# Fitting a nanobody to Shewanella glutaredoxin

An arginine in a loop near the end of Shewanella glutaredoxin offers a binder a positive charge, a long side chain to lean against and a backbone that can form hydrogen bonds. It shares our target site with hydrophobic side chains and an acidic loop.

Target sequence: MTRVEIYGRPGCAYCSMVRRLFDSKQVAYRYYDVYAEPNRMQELRCRTKARNFPQVFIDEISMGGLEEILTLNKQQRLPI

Starting nanobody: QVQLQESGGGLVQAGGSLRLSCAASGTDIEILLGGWYRQAPGKERELVASINPLDITNYADSVKGRFTISRDNAKNTVYLQMNSLKPEDTAVYYCAVYLQIITGGRRWERYWGQGTQVTVSS

Predicted structure:
């Protein structure tokens, strides 16, 4: 079973869009609000240099944010 | 059938360099995700470097600036260039790749290498 993790923040429209994409594919994911759980921000800083939200990981591997997820989805290269 | 072949490990003095390779063989395959993991004795396996299909890379803090992951799509190979090696880098290194098999529909599977020992002497 593939593990999908999404790091996001309050008021983030792109975070909602990524979640809707995974929901539409019926793919389970863990969603972390880095403001609600400050330890998740510290985790994220160790996992990627990117500062924008959302940030998506598949089986621990950084996939990037919304633009990257949409690109991979259009290319049929998103392994979910 | 798909086969992975890891190579490039060995014994090296501190400050030295090694280049690990993980080659996937098979027809009509594409590497979607690549990762290098390591496990030292008595420690948990950890992801040290990863690369996605858009060539976005990430590194564990302990190796940033010293290790570089890359790939050659024509050879279906993922590499780990390890520079400025330290004794604490001593571990068994494993590649993991997610392959898409193009002929027969869009299937993907994750494959692990057998592991290669890297030993860094002081």
């Amino acid at each position: 079973m593939t593990r999908v993790e999404i790091y996001g923040r309050p008021g983030c429209a792109y975070c909602s869009m990524v979640r809707r994409l995974f929901d539409s594919k019926q793919v389970a994911y863990r969603y972390y609000d880095v403001y609600a759980e400050p330890n998740r921000m510290q985790e994220l800083r160790c996992r990627t240099k990117a500062r924008n939200f959302p940030q998506v990981f598949i089986d621990e591997i950084s996939m990037g944010g919304l633009e990257e997820i949409l690109t991979l989805n259009k290319q049929q290269r998103l392994p979910i | 059938q798909v086969q992975l072949q890891e190579s490039g490990g060995g014994l090296v003095q501190a400050g030295g360099s090694l280049r690990l390779s993980c080659a996937a063989s098979g027809t009509d395959i594409e590497i979607l995700l690549g990762g290098w993991y390591r496990q030292a004795p008595g420690k948990e396996r950890e992801l040290v470097a990863s690369i996605n299909p858009l060539d976005i890379t990430n590194y564990a803090d302990s190796v940033k600036g010293r290790f570089t992951i890359s790939r050659d799509n024509a050879k279906n190979t993922v590499y780990l260039q390890m520079n400025s090696l330290k004794p604490e880098d001593t571990a068994v290194y494993y590649c993991a790749v997610y392959l898409q098999i193009i002929t027969g529909g869009r299937r993907w599977e994750r494959y692990w290498g057998q592991g290669t020992q890297v030993t860094v002497s002081s």

Numbering runs sequentially along each chain, not by an antibody scheme. The arginine is target R77, which begins in a salt bridge with binder E30. All structures and binding effects here are computed, and however reasonable they look, none has been measured. Each variant is compared with the template, the best design so far.

## 1. P53Q and I56K

Q: What happens when CDR2 takes two polar mutations, P53Q and I56K?

A: The modelled interface deteriorates sharply. Binder Q53 keeps proline's contact with target L72 and adds packing and a hydrogen bond at target R77. Binder K56, however, loses isoleucine's contact with target E68, and binder N58 loses its hydrogen bond to target S62. Neither mutation can be blamed separately.

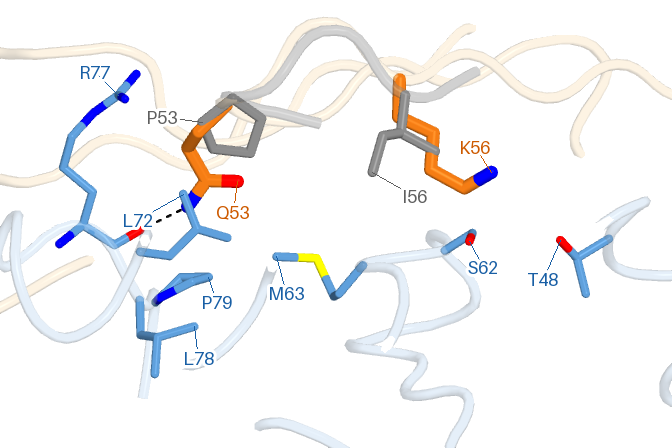
P53Q and I56K near target T48, S62, L72 and R77, with old side chains gray, new ones orange and target residues blue. Only one of the repeated predictions is pictured each time, with dashes for its possible hydrogen bonds; some don't hold up in repeat predictions, and the text doesn't count them.

## 2. P53E

Q: How does an acid fare at the same proline, with P53E alone?

A: It is predicted to be very harmful. Proline rests against target L72, whereas the glutamate variant cannot be placed reliably. A charge may be unwelcome beside that leucine, though there are no new contacts to confirm this.

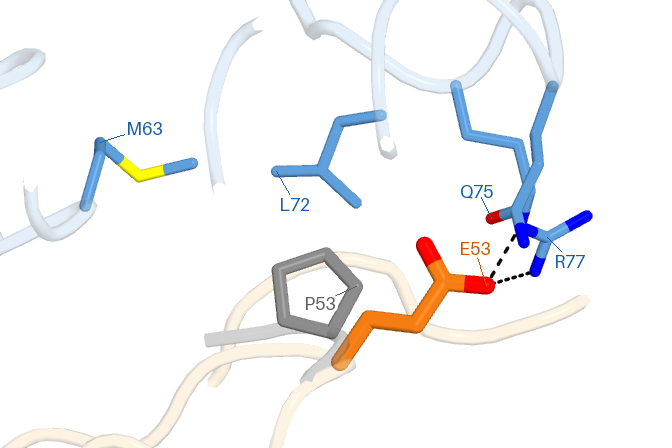
P53E with target M63, L72, Q75 and R77.

## 3. Y98N

Q: What does Y98N, a smaller polar residue in CDR3, do?

A: The modelled interface improves, and this variant becomes the template. Tyrosine both packs against and hydrogen-bonds to target D59; asparagine keeps only the bond. Binder R110 now lies against that aspartate, and framework Y37 bonds to target E60, although CDR2 loses contacts with target E68 and R47. Removing the ring may let neighbors settle around the acidic loop.

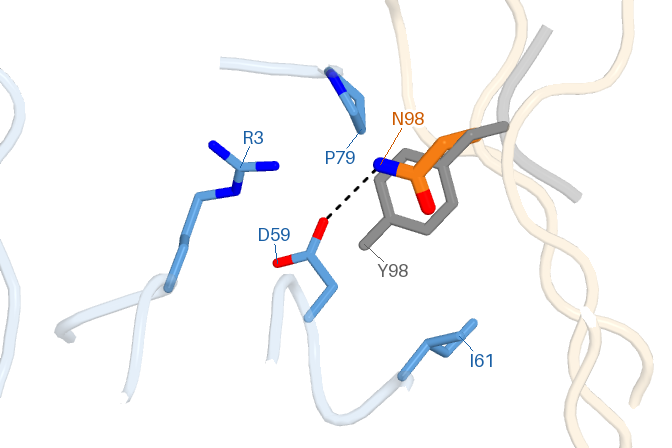
Y98N with target R3, D59, I61 and P79.

## 4. L33Y

Q: With binder N98 in place, what follows from L33Y in CDR1?

A: The mutation is predicted to be strongly harmful. Leucine sits among target I58, I61, M63 and P79. Tyrosine keeps all but I58 and hydrogen-bonds to the backbone of target R77. Some contacts appear elsewhere, but binder L32 leaves target P79 and binder Y37 loses its bond to target E60. In this setting, the ring seems to fit at its neighbors' expense.

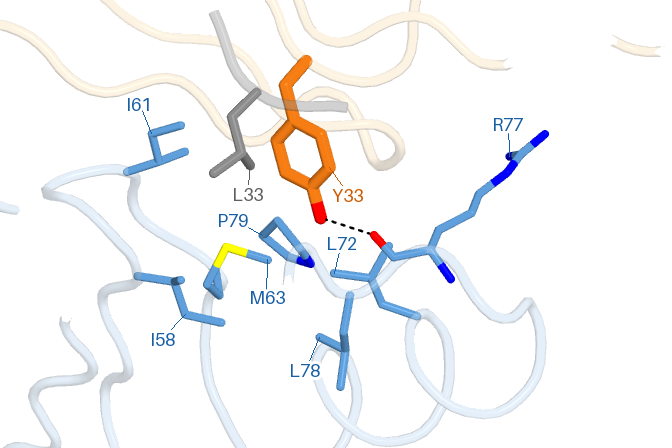
L33Y among target I58, I61, M63, R77 and P79.

## 5. L33Y and N98G

Q: And if L33Y comes together with N98G in CDR3?

A: The pair is predicted to be helpful, and both mutations enter the template. Binder G98 makes no stable target contact, but Y33 takes over asparagine's hydrogen bond to target D59. It also packs there and, like leucine, against target I61, M63 and P79.

This variant differs from the previous one only at binder position 98, so glycine suits Y33 far better than asparagine does. Plausibly it clears room for the ring to point toward the acid. What N98G does alone is untested.

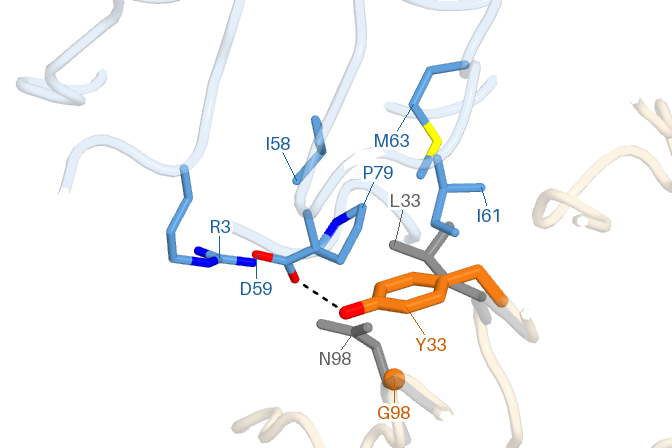
L33Y and N98G with target D59, I61, M63 and P79.

## 6. N58Y

Q: How does the template respond to N58Y in CDR2?

A: Its modelled interface deteriorates. Asparagine touches target T48 and hydrogen-bonds to target S62, while tyrosine leans on target R47 instead. Binder L47 also parts from target E60. The new packing apparently does not repay those losses.

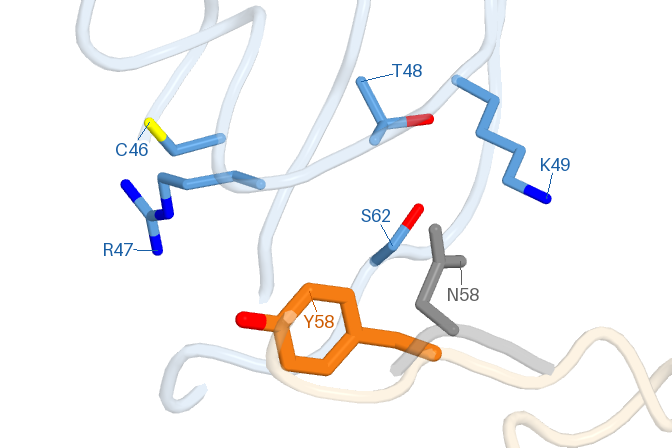
N58Y beside target R47, T48, K49 and S62.

## 7. N52E

Q: What about a longer, charged side chain in CDR2, through N52E?

A: This is predicted to be highly harmful. Asparagine bonds to the backbone of target S62 and lies against target M63; with glutamate, no dependable binding arrangement emerges. An amide can donate a hydrogen bond and a carboxylate cannot, which may matter along this strand.

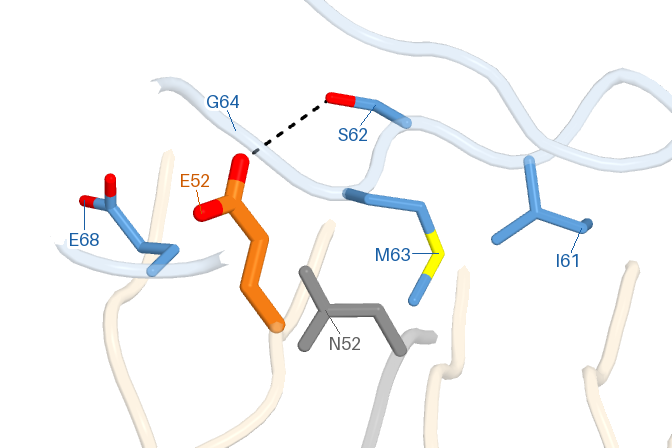
N52E near target I61, S62, M63 and E68.

## 8. P53L and N58Y

Q: Where does pairing P53L with N58Y leave the design?

A: About where it was: the pair is predicted to be harmless, and the template stays. Binder P53 contacts target M63 and L72 and bonds through its backbone to target R77, whereas leucine simply rests on that arginine. Binder Y58 again trades target T48 and S62 for R47. Since N58Y alone is unfavorable, leucine seems to compensate, though the contacts do not show how.

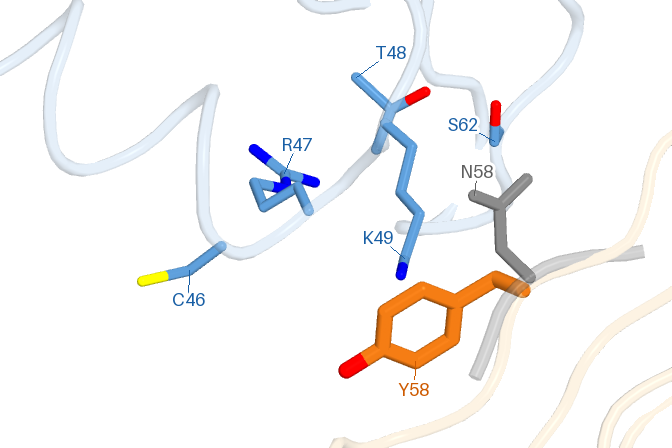
N58Y with target C46, R47, T48 and S62.

## 9. L54F

Q: What comes of L54F, a larger hydrophobic residue in CDR2?

A: The modelled interface deteriorates greatly. Phenylalanine meets target E68, T71 and L72 just as leucine does, but the nanobody shifts. Binder Y33 loses its hold on target D59, and binder L32 leaves target P79. Extra bulk against the helix may lever CDR1 out of position.

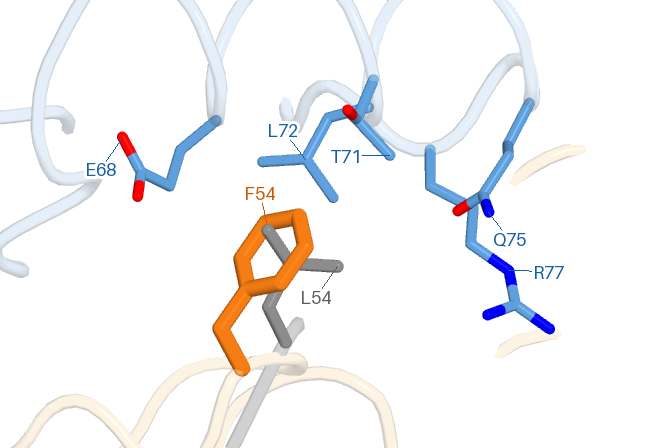
L54F against target E68, T71 and L72.

## 10. G34S

Q: What is the effect of a small addition in CDR1, G34S?

A: It is predicted to be severely harmful. Glycine only grazes target I61, and the serine variant has no trustworthy placement. So faint a contact explains little; perhaps a side chain here disturbs the nanobody's own shape.

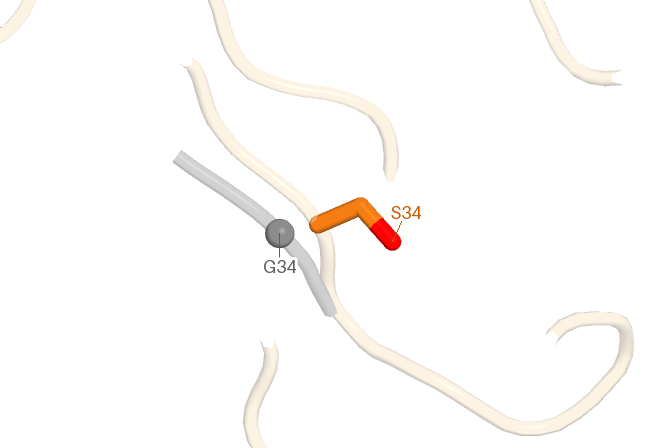
G34S, with no target residue close enough to be drawn.

## 11. R110T

Q: How does R110T in CDR3 play out?

A: The modelled interface deteriorates markedly. Arginine lies along target D59 and bonds to its backbone. Threonine still hydrogen-bonds to that residue but does not pack against it, and binder Y37 and L47 stop packing against target E60. Arginine's reach, and possibly its charge, may steady the acidic loop against the framework.

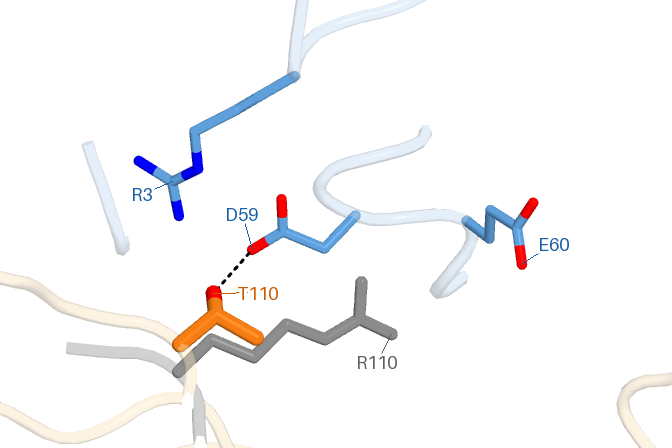
R110T beside target R3, D59 and E60.

## 12. L54F and N58Y

Q: Suppose CDR2 receives two aromatic rings, L54F and N58Y. What then?

A: Together they are predicted to be very harmful. Binder F54 retains leucine's helix contacts, while Y58 moves from target T48 and S62 to R47. Binder P53 loses its backbone bond to target R77, and binder L32 again leaves target P79. The result agrees with each mutation's showing alone.

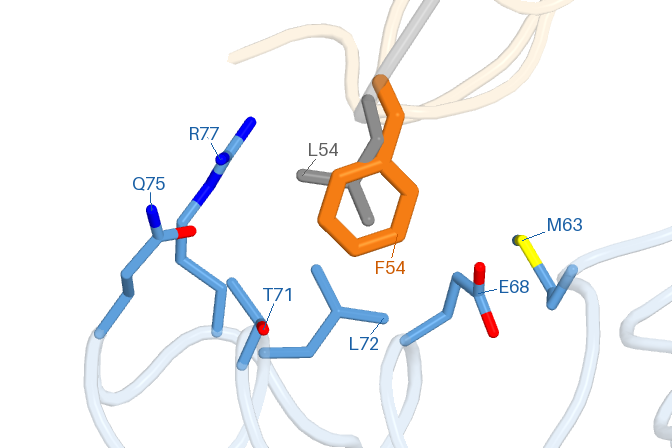
L54F with target M63, E68, T71, L72 and R77.

## 13. W108Q

Q: What if W108Q turns the CDR3 tryptophan into an amide?

A: The modelled interface deteriorates. Tryptophan covers target R3, P79 and I80 and bonds to the I80 backbone. Glutamine keeps target P79 and hydrogen-bonds to target T2 and D59, while binder R110 gains a salt bridge to target E60. New polar contacts evidently guarantee nothing, and the contacts alone leave the cause unclear.

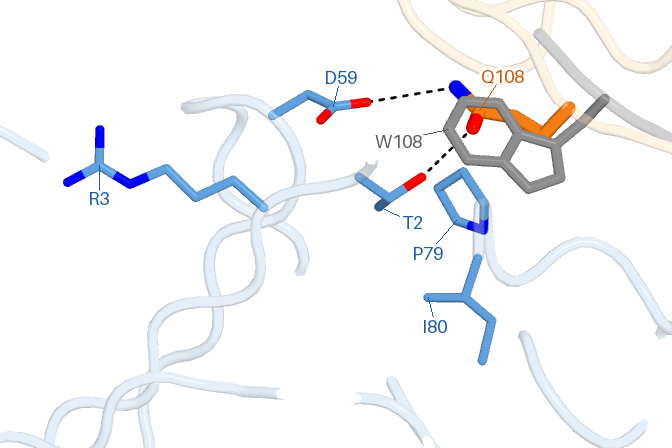
W108Q with target T2, R3, D59, P79 and I80.

## 14. L54F and W108Y

Q: How do L54F in CDR2 and W108Y in CDR3 fare together?

A: The combination is predicted to be strongly harmful. The original residues meet the target's helix and C-terminus respectively, but neither replacement can be located with confidence. L54F could account for this, given its effect alone, so we cannot judge W108Y.

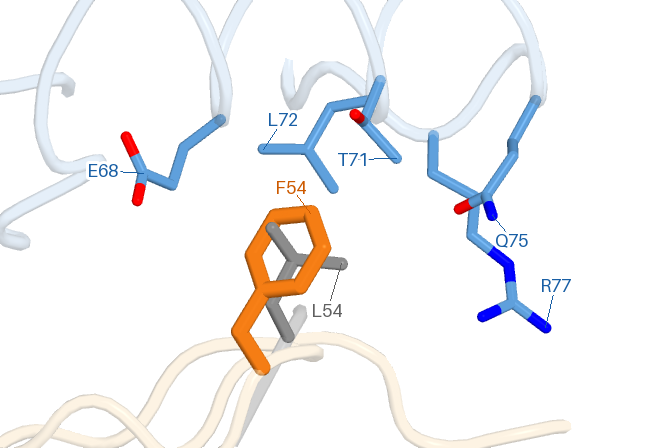
L54F near target E68, T71, L72 and Q75.

## 15. W108T

Q: What does a short, branched residue do in CDR3, as W108T?

A: It is predicted to be harmless, with no clear gain, so the template keeps tryptophan. Threonine holds target P79 but gives up target R3 and I80. The large ring therefore looks dispensable, and its loss is unlikely to be the whole explanation for glutamine's result.

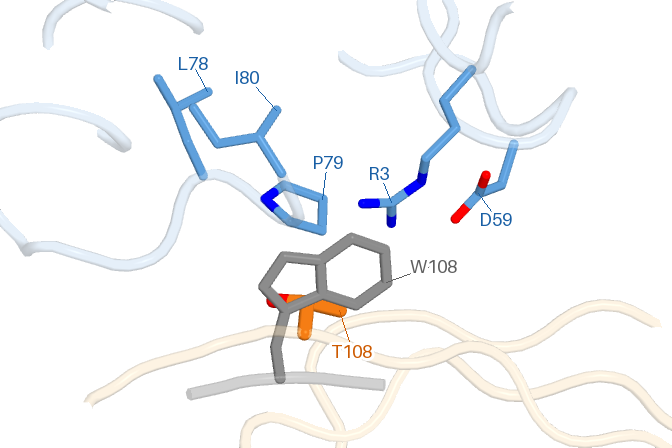
W108T with target R3, D59, P79 and I80.

## 16. G34A and N58R

Q: What results from G34A in CDR1 combined with N58R in CDR2?

A: The modelled interface deteriorates steeply. Alanine, like glycine, merely brushes target I61. Arginine replaces asparagine's packing and hydrogen bond with glancing contacts at target R47, T48 and S62, and binder K64 comes near the similarly charged target K49. Either mutation, or both, could be responsible.

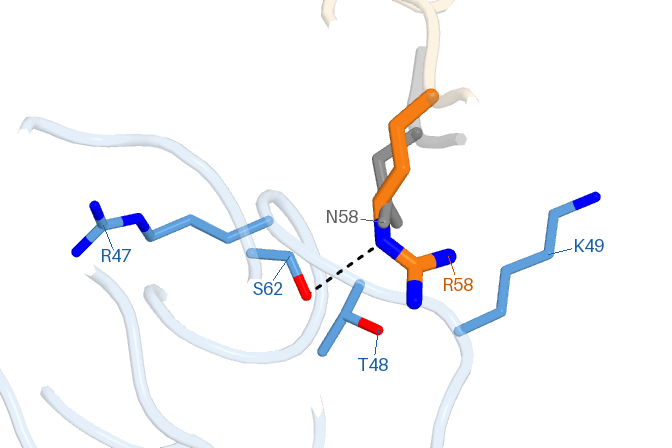
N58R beside target R47, T48, K49 and S62.

## 17. L32Y

Q: How does the design take L32Y in CDR1?

A: This mutation is predicted to be harmful. Tyrosine preserves leucine's contacts with target R77 and P79. Binder R110 gains a salt bridge to target E60, but binder Q100 loses its bond to the backbone of target Q76. The larger ring may nudge CDR3 aside.

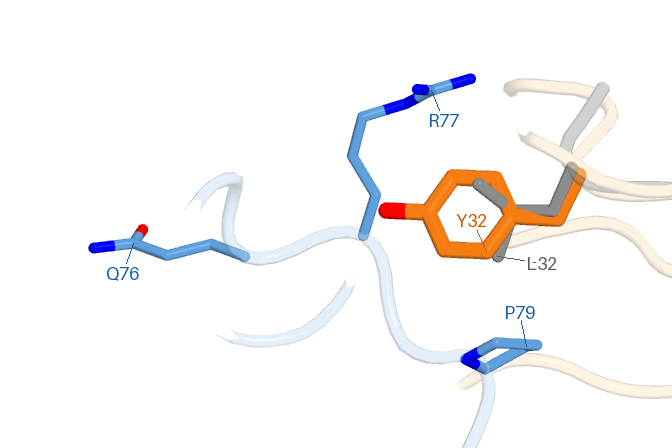
L32Y against target Q76, R77 and P79.

## What this target asks of a binder

The best design is variant 5, which carries L33Y and Y98G relative to the start. Its modelled interface improves greatly on the original and is predicted with confidence.

Final sequence: QVQLQESGGGLVQAGGSLRLSCAASGTDIEILYGGWYRQAPGKERELVASINPLDITNYADSVKGRFTISRDNAKNTVYLQMNSLKPEDTAVYYCAVGLQIITGGRRWERYWGQGTQVTVSS

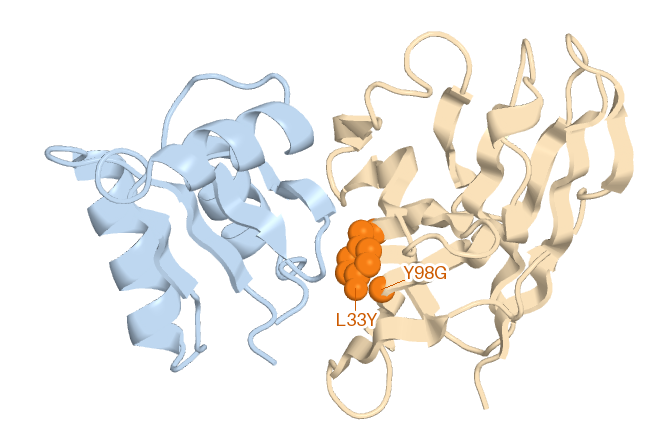
The final complex, with the target pale blue, the binder pale orange and side chains that differ from the start as orange spheres.

The predictions favor a tyrosine at binder position 33 that links the hydrophobic patch of target I61, M63 and P79 to target D59, provided it comes with glycine rather than asparagine at binder position 98. They favor binder R110 along the acidic loop, where framework Y37 and L47 meet target E60. Target R77 is held by binder E30, which is never varied, and by L32 and P53.

In CDR2, they favor asparagines at 52 and 58 to hydrogen-bond with target S62, a nonpolar residue at 53, and leucine at 54 against the helix. In CDR3, position 108 accepts tryptophan or threonine over target P79.

On the binder, the predictions argue against glutamate at 52 or 53, aromatic replacements for L32 or L54, tyrosine alone at 58, serine in place of G34, glutamine at 108 and threonine at 110. Above all, they favor side chains that fit with their neighbors, since a mutation can keep all its own partners and still cost contacts elsewhere.